User: The target is a PqqD family protein of the HPr-rel-A system, from Alphaproteobacteria.

Target sequence: MSAGPNNDDWVWVANPDHYILHEIGDSTFAFSRVSGTTHMLNLVSRAMLDYLAEHPKTLTQIIAGFAAYLEVPPEECPSGVVRRLFGELDEVGLVERVEP

Starting antibody Fv: VH: DVQLQESGPSLVKPSQTLSLTCSVTGDSISRGRWSWIRKFPGNRLEYMGYVYGNGYTGYNPSLKSRISITRDTSKNQYYLDLNSVTTEDTATYYCANGSLDYWGQGTLVTVSA VL: DIVLTQSPATLSVTPGNSVSLSCRASQSIYDLLHWYQQKSHESPRLLIKFADERVSGIPSRFSGSGSGTDFTLSINSVETEDFGMYFCQQSPKRLSTFGGGTKLEIK

A model of the two together, with the target as the first chain:
């Protein structure tokens, strides 16, 4: 799906039952039970995953709230950065769409 | 450890609304998914639906517009309302966390005139 | 929607013998299949999570196997306390679903 109104209005969630996290030092390794692959997450990507695990959100809501969740100024989380972080989690199967 | 406990009436008349409360201790319902399940006489389990701490819900299609699951995070409680009940809604009702590894004791609700 | 089909519906066994219970999913659910025991007048108890991971405190005579669509719960040397209902359940792809159950009863 292209980035359009329907894409930004879709609801997403991270389901902790669908992945396993292992912390080694300051890195987190995430194994997806759905994709069967392991991915290394830095602190910001791990925070995005945890943010989506709290409850379902639209991409619009993620863009609006992620900086506050990280406790950083909004200029450190421009929408392009937030979209890229989200997209990486989606690509590796760590987040999933909640159907209407 | 998480503990869940169902409360509400044990007898409901047909056409009325069945209303139950789940009280949760040991974890906050503001995060994650919280579930209602029922067990019919004959030992069939049915997943009824869930609510997230922010109010998002998902319902079993067989219950469509009859079911409502809500929550009050300040009381750490969530609720089941099942409208227009019939005798076929007689069951033991359970609340459980999202992964279904913690369950309440269950409460039998009988729908009878 | 994911349908879980359990067989047999009833399994009669003499204590000391071993049994296997089957659960089949209508489409692949990877390893997102869990097994529950429910004895009379009790809430369901999680035995095995993610197809083969025994929950802490569950006796080693219980084991699970399978992935994809075909899953098995094995009970080696059944004890009298094991009689009751056994359910499989899938983690929600959308909504969680349960199998119809297998009743394990004394022969």
């Amino acid at each position: 799906m292209s980035a359009g109104p329907n894409n930004d209005d879709w609801v997403w969630v991270a389901n902790p039952d669908h992945y396993i996290l292992h912390e080694i030092g300051d890195s987190t390794f995430a194994f997806s039970r759905v994709s069967g692959t392991t991915h290394m997450l830095n602190l910001v990507s791990r925070a995005m995953l945890d943010y989506l695990a709290e409850h379902p959100k639209t991409l619009t809501q993620i863009i609006a709230g992620f900086a506050a969740y990280l406790e950083v100024p909004p200029e450190e989380c421009p929408s392009g950065v937030v979209r890229r972080l989200f997209g990486e989690l989606d690509e590796v199967g760590l987040v999933e769409r909640v159907e209407p | 450890d998480v503990q869940l406990q169902e409360s509400g009436p044990s007898l409901v008349k047909p056409s009325q609304t069945l209303s139950l409360t789940c009280s949760v201790t040991g974890d906050s319902i503001s995060r994650g998914r919280w579930s209602w399940i029922r067990k019919f006489p004959g030992n069939r389990l049915e997943y009824m639906g869930y609510v997230y701490g922010n109010g998002y819900t998902g319902y079993n299609p067989s219950l469509k517009s009859r079911i409502s699951i809500t929550r009050d995070t300040s009381k750490n409680q969530y609720y089941l309302d099942l409208n227009s009940v019939t005798t076929e809604d007689t069951a033991t009702y359970y609340c459980a966390n999202g992964s279904l590894d913690y369950w309440g004791q269950g409460t039998l609700v009988t729908v009878s005139a | 929607d994911i349908v879980l089909t359990q067989s047999p519906a009833t399994l009669s066994v003499t204590p000391g013998n071993s049994v296997s219970l089957s659960c089949r999913a209508s489409q692949s659910i990877y390893d997102l299949l869990h097994w529950y025991q429910q004895k009379s007048h009790e809430s369901p108890r999680l035995l095995i999570k993610f197809a083969d991971e025994r929950v802490s405190g569950i006796p080693s005579r219980f084991s699970g196997s399978g992935s994809g669509t075909d899953f098995t719960l094995s009970i080696n040397s059944v004890e009298t306390e094991d009689f009751g209902m056994y359910f499989c359940q899938q983690s929600p792809k959308r909504l969680s679903t349960f199998g119809g159950g297998t009743k394990l009863e004394i022969k």

Model: All structures and binding outcomes here are computed by a model, and none is measured experimentally.

User: With each chain numbered sequentially, H: and L: marking the antibody's heavy and light chains and target residues unprefixed, what do H:Tyr56Thr and L:Glu53Arg do?

Model: H:Tyr56 packs against Val11 and Pro56, and L:Glu53 forms a salt bridge with Arg33. The design is a far poorer predicted binder than the start, with no reliable pose. Losing the ring or placing like charges together could be responsible.

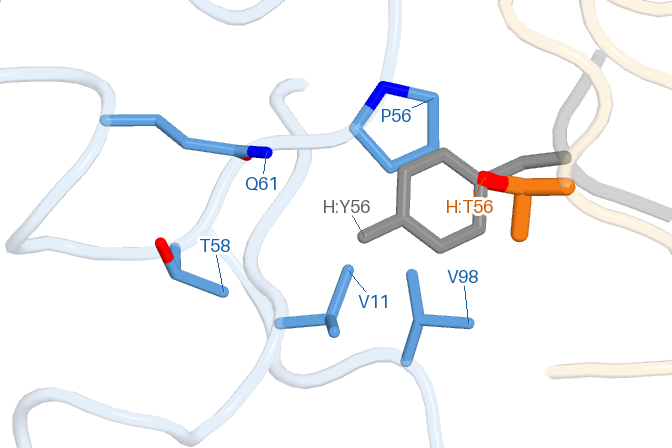
H:Tyr56Thr near Val11 and Pro56, with the old side chain gray, the new one orange and target residues blue. Throughout, dashed lines are the polar contacts of just the one model drawn; the description keeps to bonds found in a majority of the models.

User: What about H:Ser99Gly with L:Phe50Met?

Model: H:Ser99 grazes Asp17, while L:Phe50 lies against Asp17 and Arg33. This pair gives a far poorer predicted binder that the model cannot confidently place. Flexible methionine may be a weak substitute for a flat ring.

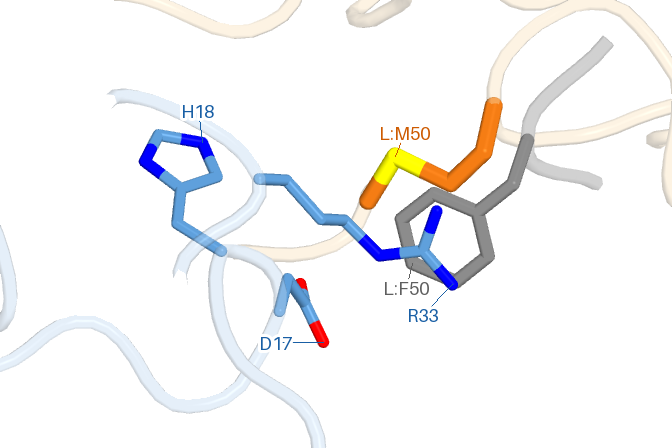
L:Phe50Met near Asp17, His18 and Arg33.

User: And H:Tyr56Leu with L:Leu32Ala?

Model: The tyrosine covers Val11 and Pro56, and L:Leu32 touches His18 and Arg33. The result is a much poorer predicted binder, without a dependable pose. Both side chains shrink, probably giving up packing.

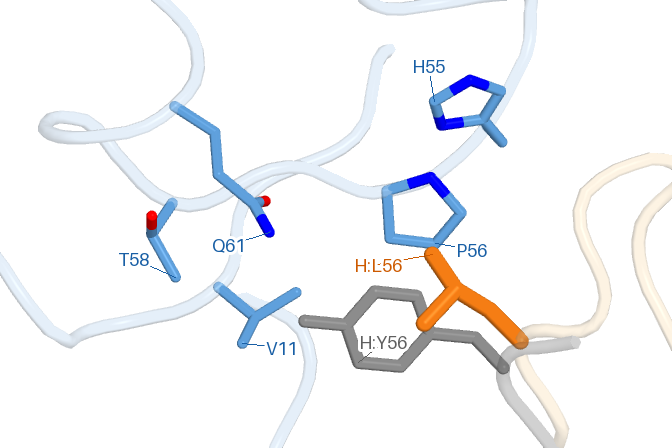
H:Tyr56Leu near Val11 and Pro56, overlaid on the earlier pose.

User: How do H:Asn54Tyr and L:Phe50Asp fare?

Model: H:Asn54 hydrogen-bonds to His55 and the Pro56 backbone, and L:Phe50 meets Asp17 and Arg33. They make a far poorer predicted binder, and its placement is uncertain. Tyrosine may crowd the loop, or the new aspartate may repel Asp17.

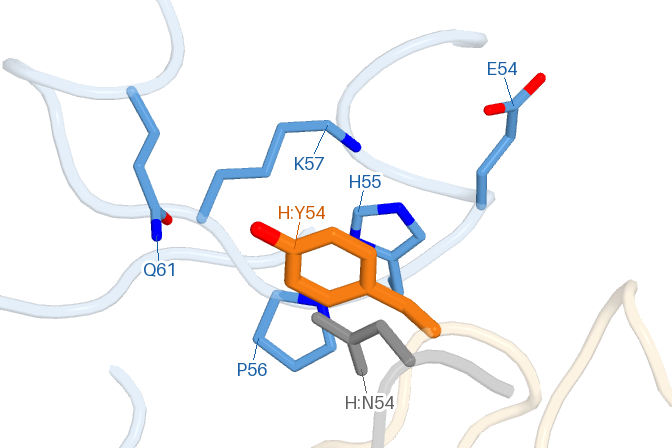
H:Asn54Tyr near His55 and Pro56, overlaid on the earlier pose.

User: What happens with L:Leu32Asn and L:Arg94Tyr?

Model: L:Leu32 rests on His18 and Arg33, and L:Arg94 on Glu99. This is a far poorer predicted binder, with no settled pose. Burying polar asparagine in place of leucine could be costly.

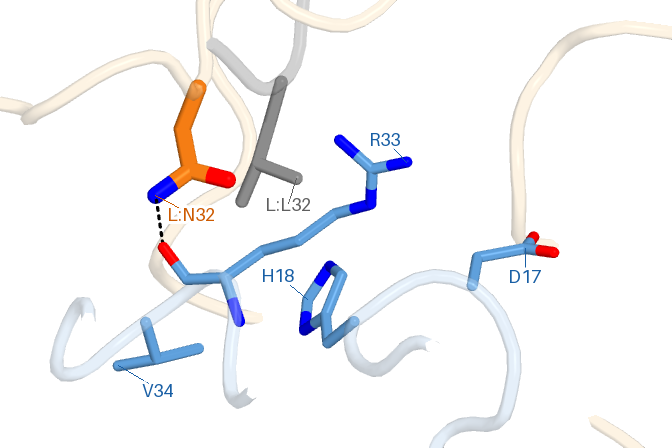
L:Leu32Asn near His18 and Arg33.

User: And L:Asp31Asn with L:Phe50Leu?

Model: Both original residues meet Arg33, the aspartate through a salt bridge and the ring through packing. The design is a much poorer predicted binder and finds no trustworthy pose. Removing charge and ring together plausibly leaves Arg33 poorly held.

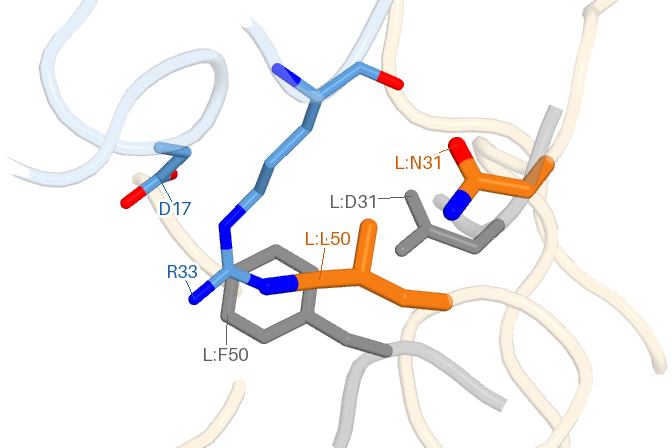
L:Asp31Asn and L:Phe50Leu near Asp17 and Arg33.

User: What do H:Tyr56Asp and L:Arg94Asn do?

Model: They replace the residues lying against Val11, Pro56 and Glu99, and the design is a poorer predicted binder. H:Asp56 only brushes His55 and Pro56, and L:Asn94 skims Val13, Asn15 and Val98. Small polar groups probably cover these largely nonpolar patches badly.

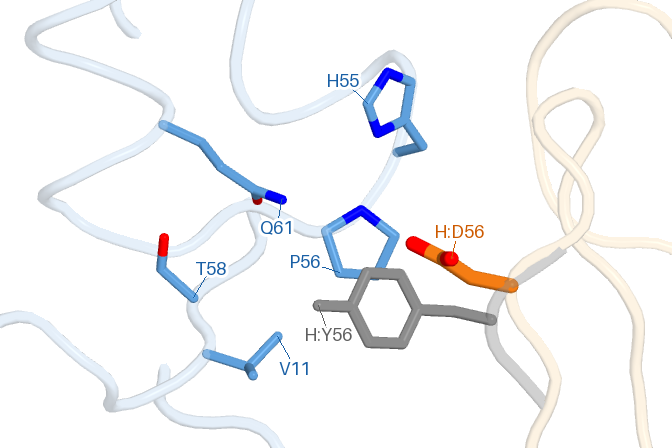
H:Tyr56Asp near Val11, His55 and Pro56.

User: What about H:Tyr50Phe and H:Tyr52Phe?

Model: H:Tyr50 grazes Val98, and H:Tyr52 sits against Val13, His55 and Pro56. Removing their hydroxyls yields a poorer predicted binder. Both rings keep their contacts and H:Tyr56 gains Val98, so the contacts do not explain it.

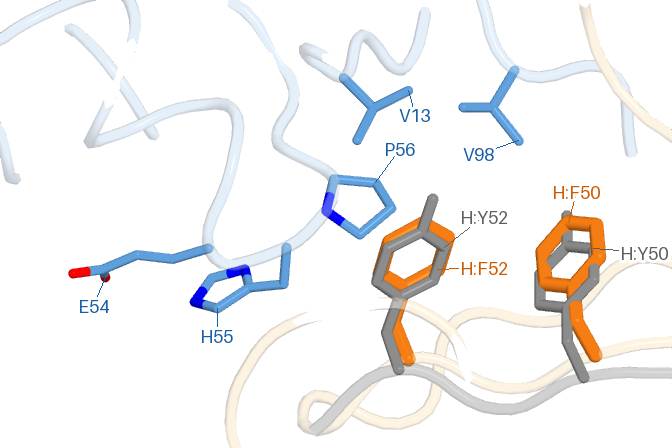
H:Tyr50Phe and H:Tyr52Phe near Val13, His55, Pro56 and Val98.

User: And H:Tyr50Asn with L:Phe50Tyr?

Model: The heavy-chain ring skims Val98, and the light-chain ring packs against Asp17 and Arg33. This too is a poorer predicted binder. L:Tyr50 keeps that packing and adds a hydrogen bond to the Asp17 backbone, but H:Asn50 has no lasting contact and H:Tyr52 leaves Val13. H:Tyr50 may help support its neighbor.

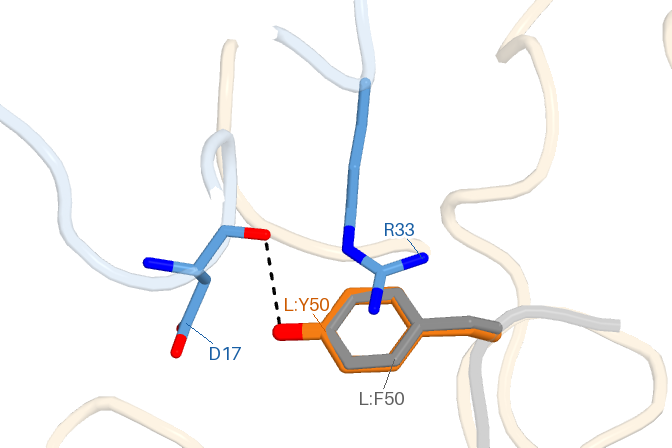
L:Phe50Tyr near Asp17 and Arg33.

User: How does H:Asn54Gly with L:Glu53Thr compare?

Model: H:Asn54 bonds to His55 and Pro56, and L:Glu53 pairs with Arg33. A far poorer predicted binder results, lacking a reliable pose. Either loss could matter, and this design cannot separate them.

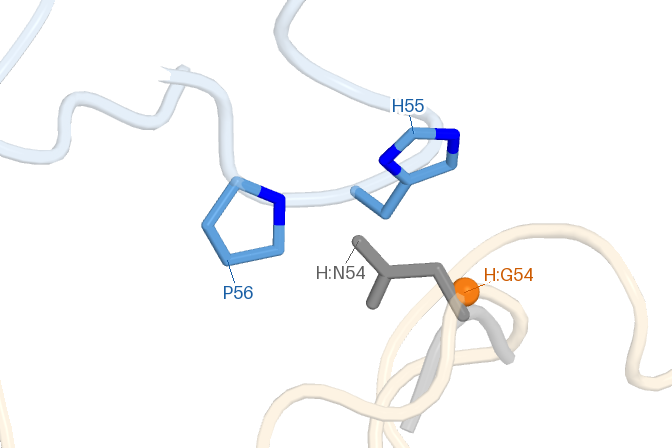
H:Asn54Gly near His55 and Pro56.

User: What about H:Tyr52Trp and L:Tyr30Val?

Model: H:Tyr52 fits against Val13, His55 and Pro56, while L:Tyr30 touches Val34. The design is a much poorer predicted binder, with no convincing placement. Tryptophan may be too bulky, or valine too short.

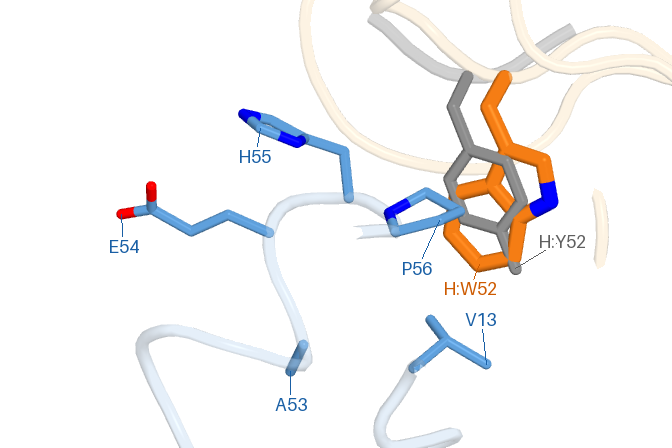
H:Tyr52Trp near Val13, His55 and Pro56.

User: And H:Arg31Tyr with L:Arg94Tyr?

Model: These arginines lie against Glu54 and Glu99, respectively. Exchanging them gives a poorer predicted binder. H:Tyr31 makes no steady contact, and L:Tyr94 only brushes Val13, Glu96 and Val98, so the rings seem to offer little in return.

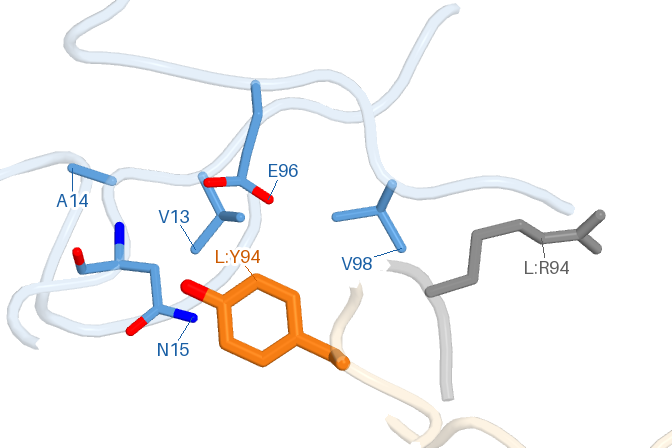
L:Arg94Tyr near Val13, Glu96 and Val98, with the old binder overlaid on the new pose.

User: What do L:Glu53Gly and L:Arg94Leu do?

Model: L:Glu53 forms its salt bridge with Arg33, and L:Arg94 touches Glu99. The design is a far better predicted binder and becomes the best design so far. L:Gly53 has no steady contact, while L:Leu94 packs against Val98. The heavy chain loses contacts with Glu54, Val13 and the Pro56 backbone. Leucine probably suits the nonpolar patch, though neither replacement is isolated, and the L:Glu53 salt bridge appears dispensable here.

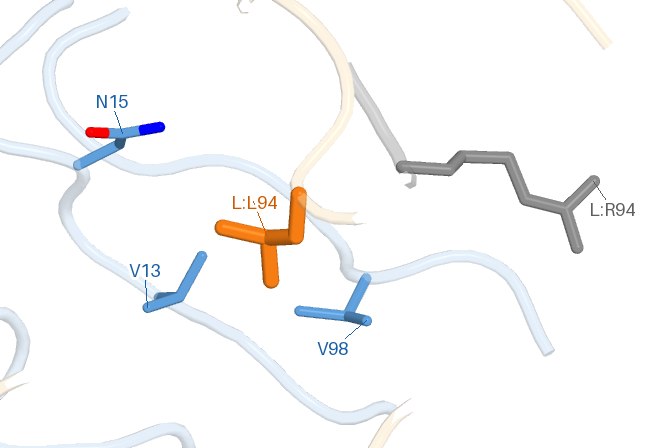
L:Arg94Leu near Val13, Asn15 and Val98, with the old binder overlaid on the new pose.

User: Building on that, what about H:Gly32Tyr and L:Ser91Arg?

Model: Both original residues make backbone hydrogen bonds, H:Gly32 to Glu54 and L:Ser91 to His18. This is a better predicted binder, and both replacements carry forward. H:Tyr32 keeps its bond and packs against Ala53 and Glu54, while L:Arg91 forms a salt bridge with Asp17. H:Arg31 regains Glu54, and H:Asn54 regains the Pro56 backbone. Added packing and charge pairing may both contribute.

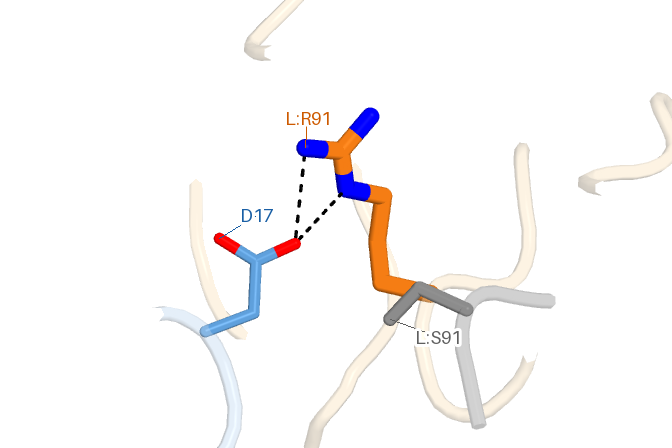
L:Ser91Arg near Asp17.

User: And adding L:Tyr30His and L:Pro92Lys?

Model: L:Tyr30 touches Val34, and L:Pro92 makes a backbone hydrogen bond to His18. The pair gives a better predicted binder, now the best design so far. Both contacts persist. Elsewhere, H:Arg33 gains a salt bridge with Asp17 and H:Ser30 a backbone hydrogen bond to His55, while H:Asn54 loses its bond to His55. The benefit may come indirectly, from a small shift in fit.

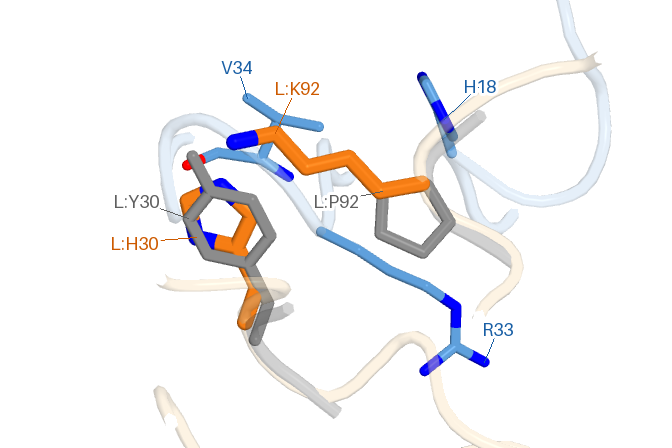
L:Tyr30His and L:Pro92Lys near His18, Arg33 and Val34.

User: What happens with L:His30Ile and L:Leu94Gln?

Model: L:His30 rests on Val34, and L:Leu94 now lies against Val13 and Asn15. Compared with the best design so far, this is a poorer predicted binder. L:Ile30 keeps Val34, but L:Gln94 trades packing for a hydrogen bond to Glu96. H:Arg33 loses Asp17, and L:Leu32 loses Asp17 and Arg33. The new bond apparently cannot make up for these losses.

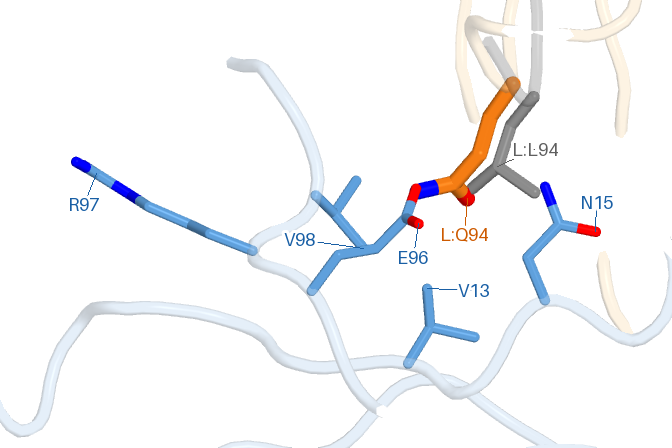
L:Leu94Gln near Val13, Asn15 and Glu96.

User: How about H:Asn54Val and L:Leu32Phe?

Model: H:Asn54 touches His55 and bonds to the Pro56 backbone, while L:Leu32 packs against Asp17, His18 and Arg33. They make a far poorer predicted binder. Valine keeps His55 but cannot form the bond, and phenylalanine exchanges Asp17 for Val34. H:Ser30, H:Arg31 and H:Arg33 also lose contacts, suggesting a wider disturbance in the fit.

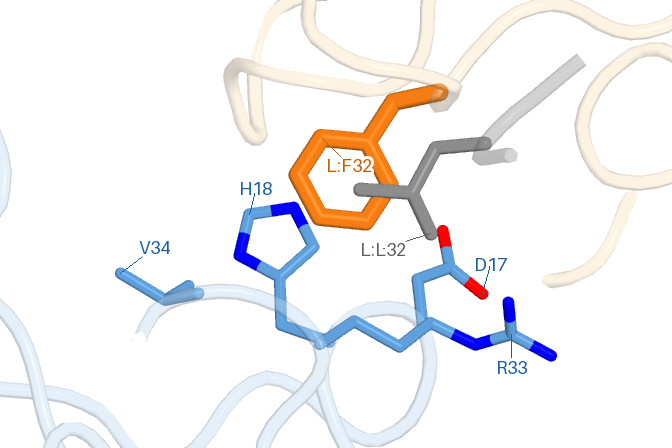
L:Leu32Phe near Asp17, His18, Arg33 and Val34.

User: And H:Tyr52Val with H:Asn54Tyr?

Model: H:Tyr52 covers Glu54, His55 and Pro56, and H:Asn54 holds the same loop. The design is a much poorer predicted binder, with no dependable pose. Losing both the ring and the bonding amide probably undoes this part of the interface.

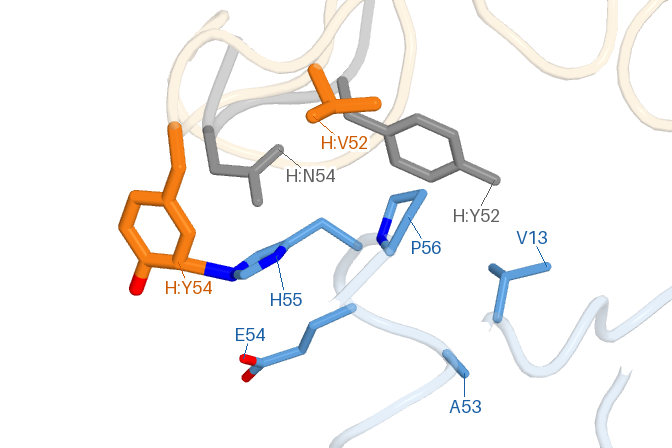
H:Tyr52Val and H:Asn54Tyr near Glu54, His55 and Pro56.

User: Which design is best overall?

Model: The one carrying H:Gly32Tyr, L:Tyr30His, L:Glu53Gly, L:Ser91Arg, L:Pro92Lys and L:Arg94Leu. It is a far better predicted binder than the start, with a confidently modelled interface.

Its sequence: VH: DVQLQESGPSLVKPSQTLSLTCSVTGDSISRYRWSWIRKFPGNRLEYMGYVYGNGYTGYNPSLKSRISITRDTSKNQYYLDLNSVTTEDTATYYCANGSLDYWGQGTLVTVSA VL: DIVLTQSPATLSVTPGNSVSLSCRASQSIHDLLHWYQQKSHESPRLLIKFADGRVSGIPSRFSGSGSGTDFTLSINSVETEDFGMYFCQQRKKLLSTFGGGTKLEIK

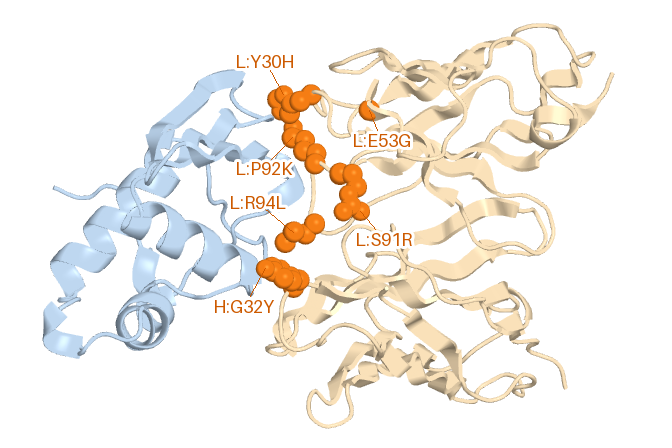
The final complex, with the target pale blue, the binder pale orange and side chains that differ from the start as orange spheres.

User: What does this target want from a binder?

Model: Along Ala53 to Pro56, the predictions favor tyrosines at H:32, H:52 and H:56 for packing, a small hydrogen-bonding asparagine at H:54, and H:Arg31 pairing with Glu54. Around Asp17, they favor positive charge from L:Arg91 and H:Arg33. The target's Arg33 is best met by acidic L:Asp31, the L:Phe50 ring and medium-sized L:Leu32. Nonpolar leucine at L:94 suits the patch by Val13 and Asn15, while L:His30 covers Val34 and the backbone at L:91 and L:92 bonds to His18.

Because replacements come in pairs, individual preferences remain inferences. The predictions argue against replacing the tyrosines at H:50, H:52 and H:56, removing the H:Asn54 amide, changing the size or polarity of L:Leu32, altering the L:Phe50 ring, or putting polar amides or tyrosine at L:94.